The target is human COQ4 (ubiquinone biosynthesis protein COQ4 homolog, mitochondrial).

Target sequence: SDGAGPLYSHHLPTSPLQKGLLAAGSAAMALYNPYRHDMVAVLGETTGHRTLKVLRDQMRRDPEGAQILQERPRISTSTLDLGKLQSLPEGSLGREYLRFLDVNRVSPDTRAPTRFVDDEELAYVIQRYREVHDMLHTLLGMPTNILGEIVVKWFEAVQTGLPMCILGAFFGPIRLGAQSLQVLVSELIPWAVQNGRRAPCVLNLYYERRWEQSLRALREELGITAPPMHVQGLA

Starting antibody Fv, with VH and VL each numbered sequentially: VH: QVQLVQSGAEVKKPGASVKVSCKASGYTFTDYYMHWVRQAPGQGLEWMGYINPNTGGSKYAQNFQDRVTMTRDTSISTAYMELSRLRSDDTAVYYCARDGKTNTWYGYFDYWGQGTTVTVSS VL: DIVMSQSPSSLSASVGDRVTITCKSSQSVLYSRNNKNFLAWYQQKPGKSPKLLIYWASTRESGVPDRFSGSGSGTDFTLTISSLQPEDFATYYCQQHYSFYTFGQGTKLEIK

Modelled complex:
């Protein structure tokens, strides 16, 4: 801004040394306790600068992505019309997103604000990624259990290249049992990688303008195939 | 039926500002982008910018970036375009136009207002 | 920005004639994700606001007569009127919406 205010709301300027310590500490804490989602966020913010630039640049070149960067839409309780989403037909993106929120007992407002990205536009890009993550579960047909989350991380790693996604994809399987690990490696990772390579960048989708779109039609538009099995039932 | 009804003709002096309104009816105002397009006498169409009436987000053509403001009032389904520091070459007919369908890729203008003539003369 | 060039600038024709109007863009307006050309055609009569004729290069808007057709892809586009009627004498504009929005300079179709 005009030199008197922060680059964006909640920005905490940090030195490169401070970023290194935050990245190392957050990575250690996320490995120790994978439910520390705040530490995953810190890791993403402190390690993602170069990758976020690549994502932002490709969004600028896409007609829909450029609109997103220009308008800066947000997905939050204050911007969502839950009544409208409830009134949409079964199988629409908006109705399925509402079902996801209800089933998993989550709110779009539970995410911490972005703090450690030193560029206002890149801070929006990582914030947008976090806000649309739940759509990726919906698009891929993946539950929020440990196996489903790992599968989504593999897709995200291919799509975004974010260091936090790559680390999550690679190290997340350590916590799986043998049967789930076998299915992951033989079936689910190849599927997730293939879809991640085939689909256009999913950050280029203006989801708030697509609530009425059939989820089936959206998957066809993106080239996303059905998962090879139902992940919910795997223990 | 979709209608876009614009405010009446304006005569302004150089240096002044003009604010043109566009009242929408026959559809859900916040589901469609609203654009402003002008046409100087004897000239072609010139895109000025748009507003997303749901969020208030907007984009202005480079030529107008520092002089135009687009706003809306969702309670009365009305969009506004204000052009400041008027010059004689801003004399034109100003149109509002609705963007296409909400759940597909957009950018063509399916309904247009009747136009508002703004004359800038000393 | 994508520059749109129309040709000819004006055209004289008689009722019943077949006319073509061309539009060229400085960059491709074909969006590969949905395979649609982001190009529209408008008709404007004197003293009236523009009216949408064709969108996505070749799809007629509801209520537009069959004699209007659009073709082309990428950078080169054509609007064709197969048999002119008296009400078709107007100015025609192409418009791209791939990278924000620009109009061609217009083609005026006059009675011969």
């Amino acid at each position: 801004s005009d030199g008197a205010g922060p680059l964006y709301s909640h920005h905490l300027p940090t030195s490169p040394l401070q970023k290194g310590l935050l990245a190392a500490g957050s990575a250690a804490m996320a490995l120790y306790n994978p439910y520390r989602h705040d530490m995953v966020a810190v890791l993403g913010e402190t390690t993602g600068h170069r990758t976020l630039k690549v994502l932002r640049d490709q969004m600028r070149r896409d007609p829909e992505g450029a609109q997103i960067l220009q308008e800066r839409p947000r997905i939050s309780t204050s911007t969502l019309d839950l009544g409208k989403l409830q009134s949409l037909p079964e199988g629409s993106l908006g109705r399925e997103y509402l079902r996801f929120l209800d089933v998993n007992r989550v709110s779009p407002d539970t995410r911490a604000p972005t703090r450690f990205v030193d560029d206002e536009e890149l801070a929006y890009v990582i914030q947008r990624y976090r806000e649309v993550h739940d759509m990726l579960h919906t698009l891929l047909g993946m539950p929020t259990n440990i196996l489903g989350e790992i599968v989504v991380k593999w897709f995200e790693a291919v799509q975004t290249g974010l260091p936090m996604c790559i680390l999550g994809a690679f190290f997340g399987p350590i916590r799986l049992g043998a049967q789930s690990l076998q299915v992951l490696v033989s079936e689910l990772i190849p599927w997730a990688v293939q879809n991640g390579r085939r689909a256009p960048c999913v950050l280029n989708l203006y989801y708030e303008r697509r609530w009425e779109q059939s989820l089936r039609a959206l998957r066809e538009e993106l080239g996303i195939t059905a998962p090879p099995m139902h992940v919910q039932g795997l223990a | 039926q979709v209608q876009l009804v614009q405010s009446g003709a304006e005569v302004k002096k150089p240096g002044a500002s003009v604010k043109v309104s566009c009242k929408a009816s026959g559809y859900t105002f916040t589901d469609y982008y609203m654009h402003w397009v002008r046409q100087a006498p004897g000239q072609g169409l010139e895109w000025m910018g748009y507003i997303n009436p749901n969020t208030g987000g907007s984009k202005y053509a480079q030529n107008f970036q520092d002089r135009v403001t687009m706003t809306r009032d969702t309670s009365i389904s009305t969009a506004y375009m204000e052009l400041s520091r008027l010059r004689s070459d801003d004399t034109a007919v100003y149109y509002c136009a609705r963007d296409g369908k909400t759940n597909t890729w957009y950018g063509y203008f399916d309904y247009w207002g009747q136009g508002t003539t703004v004359t800038v003369s000393s | 920005d994508i520059v749109m060039s129309q040709s000819p600038s004006s055209l004289s024709a008689s009722v019943g004639d077949r006319v073509t109007i061309t539009c060229k863009s400085s960059q491709s307006v074909l969006y590969s994700r949905n395979n649609k050309n982001f190009l529209a055609w408008y008709q404007q009569k004197p003293g009236k606001s523009p009216k949408l004729l064709i969108y996505w290069a070749s799809t007629r808007e509801s209520g537009v007569p069959d004699r209007f057709s659009g073709s082309g892809s990428g950078t080169d586009f054509t609007l064709t009127i197969s048999s002119l009627q008296p009400e078709d004498f107007a100015t025609y504009y192409c418009q791209q919406h791939y990278s924000f929005y620009t109009f061609g300079q217009g083609t005026k179709l006059e009675i011969k």

All structures and binding changes described here are computed predictions, not experimental observations.

## Trial 1: VH 58 and VL 31

With S to V at VH position 58 and Y to R at VL position 31, binding is expected to drop far below that of the parent, the best design so far. In the parent, the VH S58 backbone hydrogen-bonds to target Q70, while VL Y31 hydrogen-bonds to target D62 and rests against D62 and P63. The variant has no reliable pose, and neither change can be singled out. The starting design stays the parent.

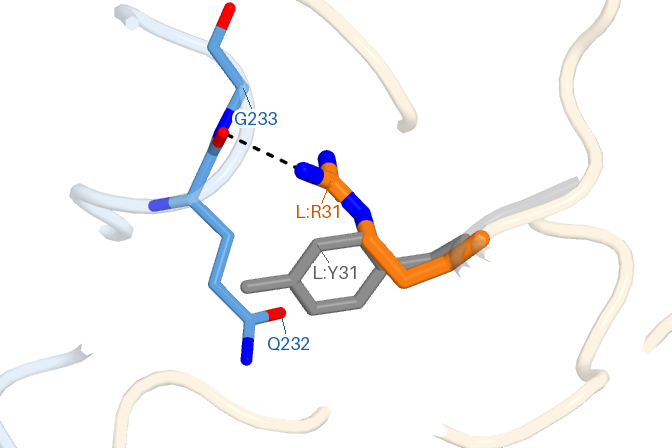
VL Y to R at position 31 near target Q232 and G233, with the old binder laid onto the new pose, the old side chain gray, the new one orange and target residues blue. Throughout, dashed lines are the polar contacts of just the one model drawn; some don't hold up in repeat predictions, and the text doesn't count them.

## Trial 2: VH 105

Changing W to Y at VH position 105 is predicted to give a probably poorer binder than the parent. The tryptophan lies against target P63 and E64. The tyrosine hydrogen-bonds to their backbone and also reaches Q67 and R209. Elsewhere, however, VH D31 loses its salt bridge to target K84, and VH N52 and S58 lose hydrogen bonds to target E71 and Q70. These losses may outweigh the gains, and the change is set aside.

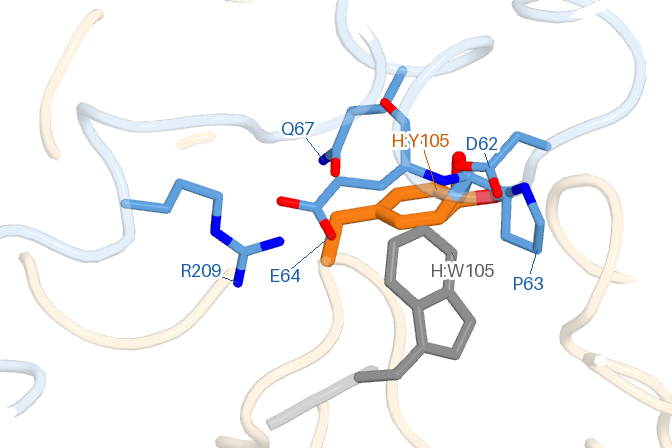
VH W to Y at position 105 with target P63, E64, Q67 and R209, the old binder laid onto the new pose.

## Trial 3: VH 58 and VL 98

Given S to N at VH position 58 and Y to M at VL position 98, the variant is expected to fall far short of the parent in binding. The changes alter a residue whose backbone holds target Q70 and remove a ring that sits against target P63. No dependable pose emerges to explain the loss, and neither change is kept.

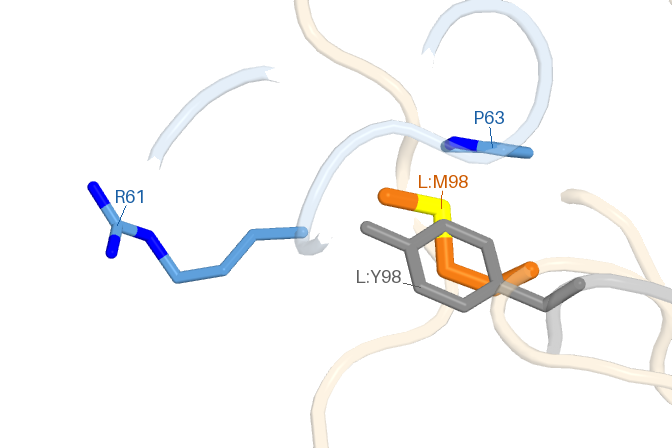
VL Y to M at position 98 with target R61 and P63.

## Trial 4: VH 58 and 105

The predicted effect of S to T at VH position 58 with W to Y at VH position 105 is stronger binding. VH T58 keeps the backbone hydrogen bond to target Q70. VH Y105 leaves the tryptophan's site at target P63 and E64 to touch and hydrogen-bond to E221, whose carboxylate suits a hydroxyl donor.

Since the tyrosine alone is probably unfavorable, threonine appears to make the difference in this pairing. Its branched side chain may steady the local backbone, though its contacts show no reason. Both changes enter the parent.

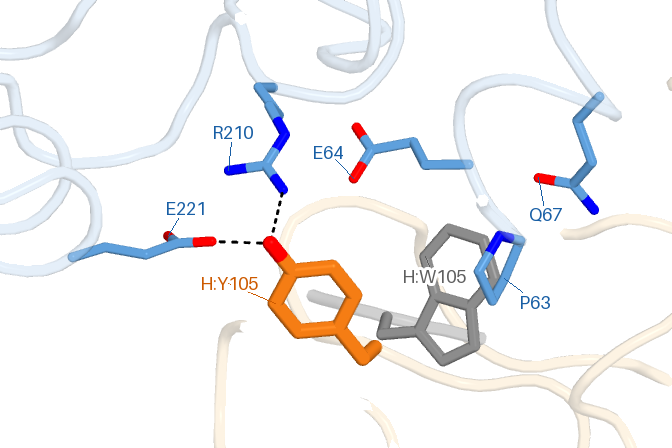
VH W to Y at position 105 with target P63, E64 and E221.

## Trial 5: VL 100

The computed effect of F to L at VL position 100 on binding is detrimental. Phenylalanine rests on target A66, whereas leucine makes no lasting contact. The smaller side chain seems unable to reach this helix, and contacts gained elsewhere do not compensate. The parent keeps phenylalanine.

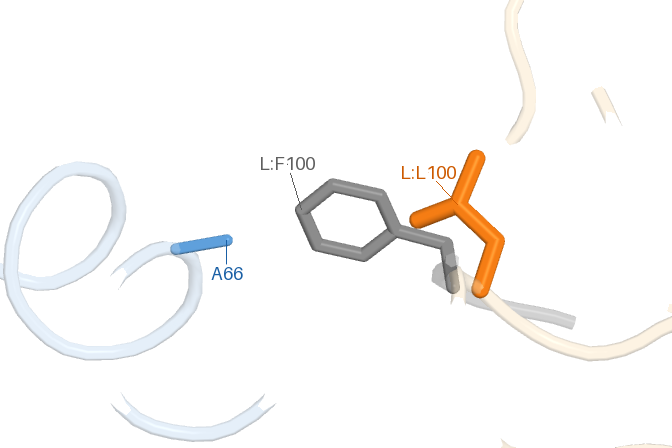
VL F to L at position 100 with target A66.

## Trial 6: VH 50

Once Y becomes F at VH position 50, binding is expected to decrease sharply. VH Y50 touches target E71 and hydrogen-bonds to it, while the variant cannot be placed with confidence. Only the hydroxyl is removed, which suggests that its bond to the carboxylate anchors the interface. The change is dropped.

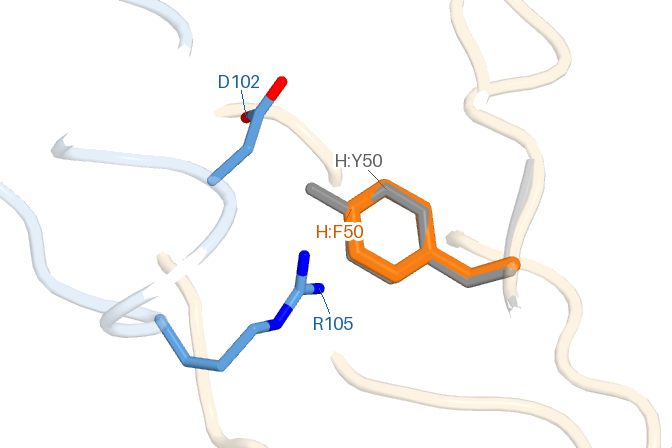
VH Y to F at position 50 near target D102 and R105, the old binder laid onto the new pose.

## Trial 7: VH 59

Against the parent, K to L at VH position 59 is predicted to leave a much poorer binder. Lysine lies along target Q70, and with leucine there is no trustworthy pose. A long, flexible chain with a charged tip may suit this polar surface better than a branched hydrocarbon, although that contact hardly explains so large a loss. Lysine stays.

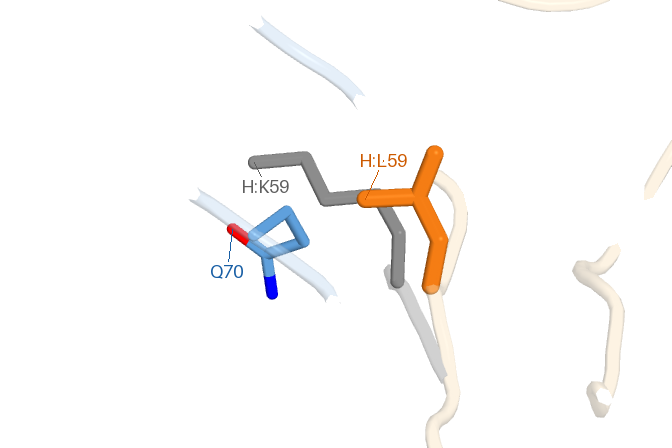
VH K to L at position 59 with target Q70.

## Trial 8: VH 58 and 101

Given T to S at VH position 58 and K to M at VH position 101, the variant is expected to bind far less well than the parent. Uncharged methionine cannot form the salt bridge that VH K101 makes with target E212, and serine undoes the trial 4 change beside target Q70. Either could matter, and the pose is too uncertain to tell. The parent stands.

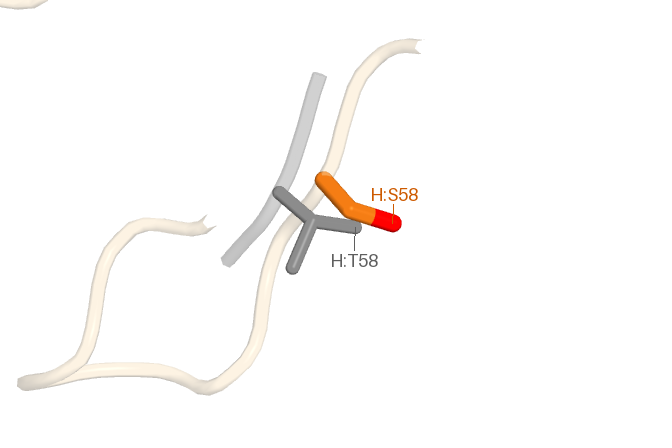
VH T to S at position 58, shown without target residues.

## Trial 9: VL 100

The modelled effect of F to W at VL position 100 is that binding gets much stronger. Phenylalanine touches only target A66, but tryptophan covers A66, Q67 and Q70. Its broad ring system plausibly fills space along a turn of the helix. This fits trial 5: from leucine to phenylalanine to tryptophan, contact and predicted binding grow together. Tryptophan is carried forward.

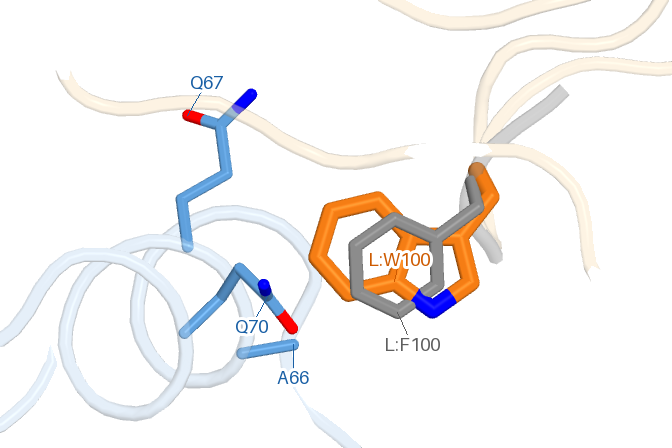
VL F to W at position 100 with target A66, Q67 and Q70.

## Trial 10: VL 33

The predicted effect of R to L at VL position 33 on binding is roughly neutral. Arginine forms salt bridges with target D62, E64 and E221, touches P200 and hydrogen-bonds to the N204 backbone, but it also sits near the positive R210. Leucine simply leans on target P200 and E221. Relief of that repulsion, with contacts gained by VH K101, T104 and Y106, may offset the lost bridges. The parent retains arginine.

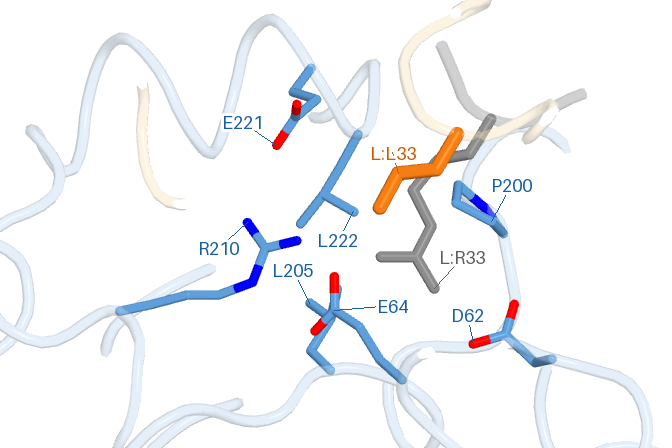
VL R to L at position 33 with target D62, E64, P200, R210 and E221.

## Trial 11: VH 99 and 106, VL 38

With D to E at VH position 99, Y to W at VH position 106 and F to Y at VL position 38, binding is expected to increase. Neither VH residue has a stable target contact in the parent. VH E99, one carbon longer than aspartate, now forms a salt bridge with target R209. VH W106 nestles against target E64, Y206, R209 and R210 and hydrogen-bonds to Q67. VL Y38 touches target P63 as phenylalanine does.

Longer reach in VH is a plausible explanation, but no change is tested alone. All three join the parent.

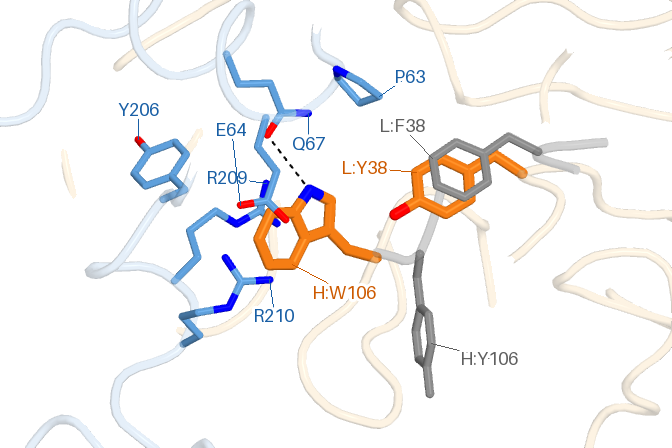
VH Y to W at position 106 and VL F to Y at position 38 with target P63, E64, Q67, Y206, R209 and R210.

## Trial 12: VH 101 and 105, VL 98

Given K to H at VH position 101, Y to I at VH position 105 and Y to M at VL position 98, binding is expected to fall short of the parent's. VH H101 trades the salt bridge with target E212 for a hydrogen bond to the R209 backbone. VH I105 loses hold of target E221, while VL M98 still touches target P63. Giving up two acidic partners may be the cost, though the effects cannot be separated. None is kept.

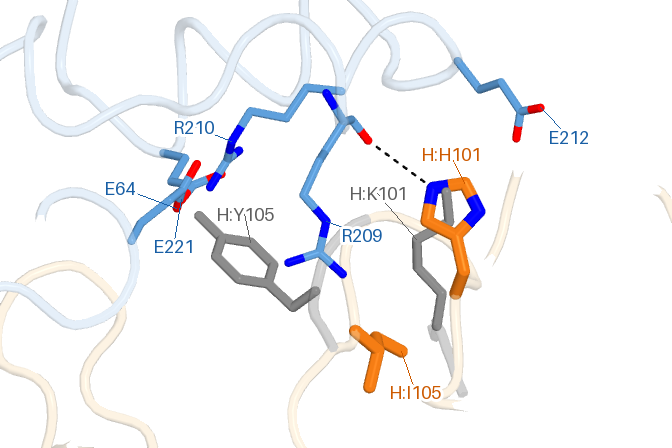
VH K to H at position 101 and Y to I at position 105 with target R209, E212 and E221.

## Trial 13: VH 33 and 106

Changing Y to N at VH position 33 and W to Y at VH position 106 is predicted to leave a poorer binder. VH N33 still hydrogen-bonds to target E71, but loses the bond to Y206 and the ring's contact with E71 and R209. VH Y106 touches only target Q67 and R209. The pose shifts, and VH T104 lets go of target E212 and Q213. The two smaller side chains may support the interface less well, and the parent is retained.

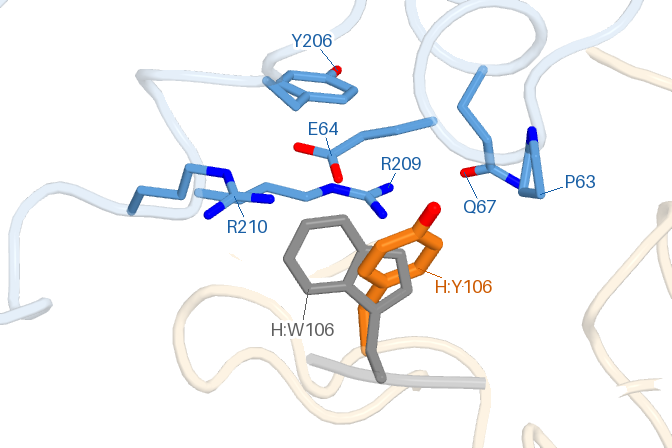
VH W to Y at position 106 with target E64, Q67, Y206, R209 and R210.

## Trial 14: VH 52 and 58

The expected effect of N to K at VH position 52 with T to H at VH position 58 is slightly weaker binding. VH K52 replaces a hydrogen bond to target E71 with a salt bridge and also hydrogen-bonds to Y206. VH H58 preserves the backbone bond to target Q70. However, VH K101 loses its bridge to target E212 and ends up near the positive K84, which may cancel the local gain. Neither change is adopted.

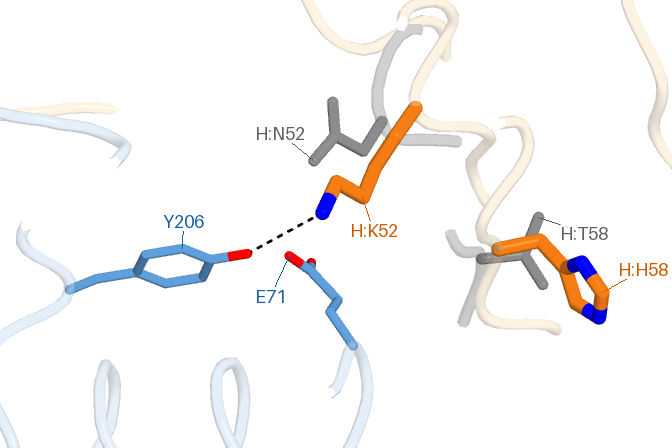
VH N to K at position 52 and T to H at position 58 with target E71 and Y206.

## The final design and what the predictions favor

The best design is that of trial 11, predicted to bind far better than the start. It carries VH T58, E99, Y105 and W106, with VL Y38 and W100.

Final sequence: VH: QVQLVQSGAEVKKPGASVKVSCKASGYTFTDYYMHWVRQAPGQGLEWMGYINPNTGGTKYAQNFQDRVTMTRDTSISTAYMELSRLRSDDTAVYYCAREGKTNTYWGYFDYWGQGTTVTVSS VL: DIVMSQSPSSLSASVGDRVTITCKSSQSVLYSRNNKNYLAWYQQKPGKSPKLLIYWASTRESGVPDRFSGSGSGTDFTLTISSLQPEDFATYYCQQHYSWYTFGQGTKLEIK

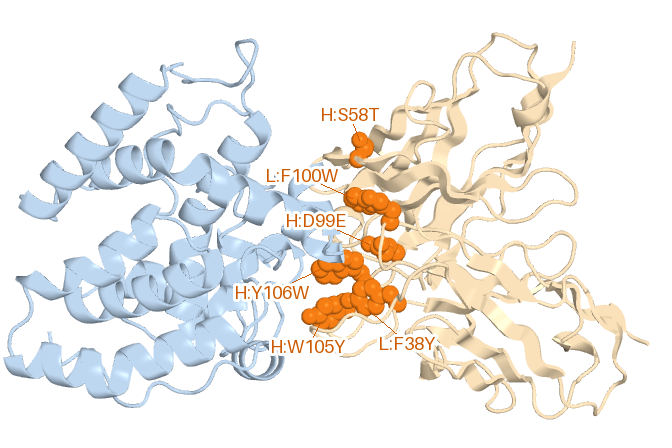
The final complex, with the target pale blue, the binder pale orange and side chains that differ from the start as orange spheres.

The predictions favor broad aromatic side chains along the target helix from P63 to E71. The clearest case is tryptophan at VL 100, across target A66, Q67 and Q70. In the best design, VL Y31, Y38 and Y98 also gather around target P63, and VH W106 spans from that helix to target Y206, R209 and R210.

They also favor polar partners for the target's charges. Target E71 takes hydrogen bonds from VH Y33, N52 and Y50, whose hydroxyl appears critical. VH E99 pairs with target R209, VH K101 with target E212, and VH D31 with target K84. VH Y105 reaches target E221 when accompanied by VH T58. Support for VH 99, 101 and 106 comes only from combined changes.

The predictions argue against removing the VH Y50 hydroxyl, placing leucine at VH 59 or VL 100, and shrinking VH 33 and 106 together. VL 33 is more forgiving, accepting arginine or leucine. An added salt bridge or hydrogen bond is best weighed against what the rest of the interface gives up.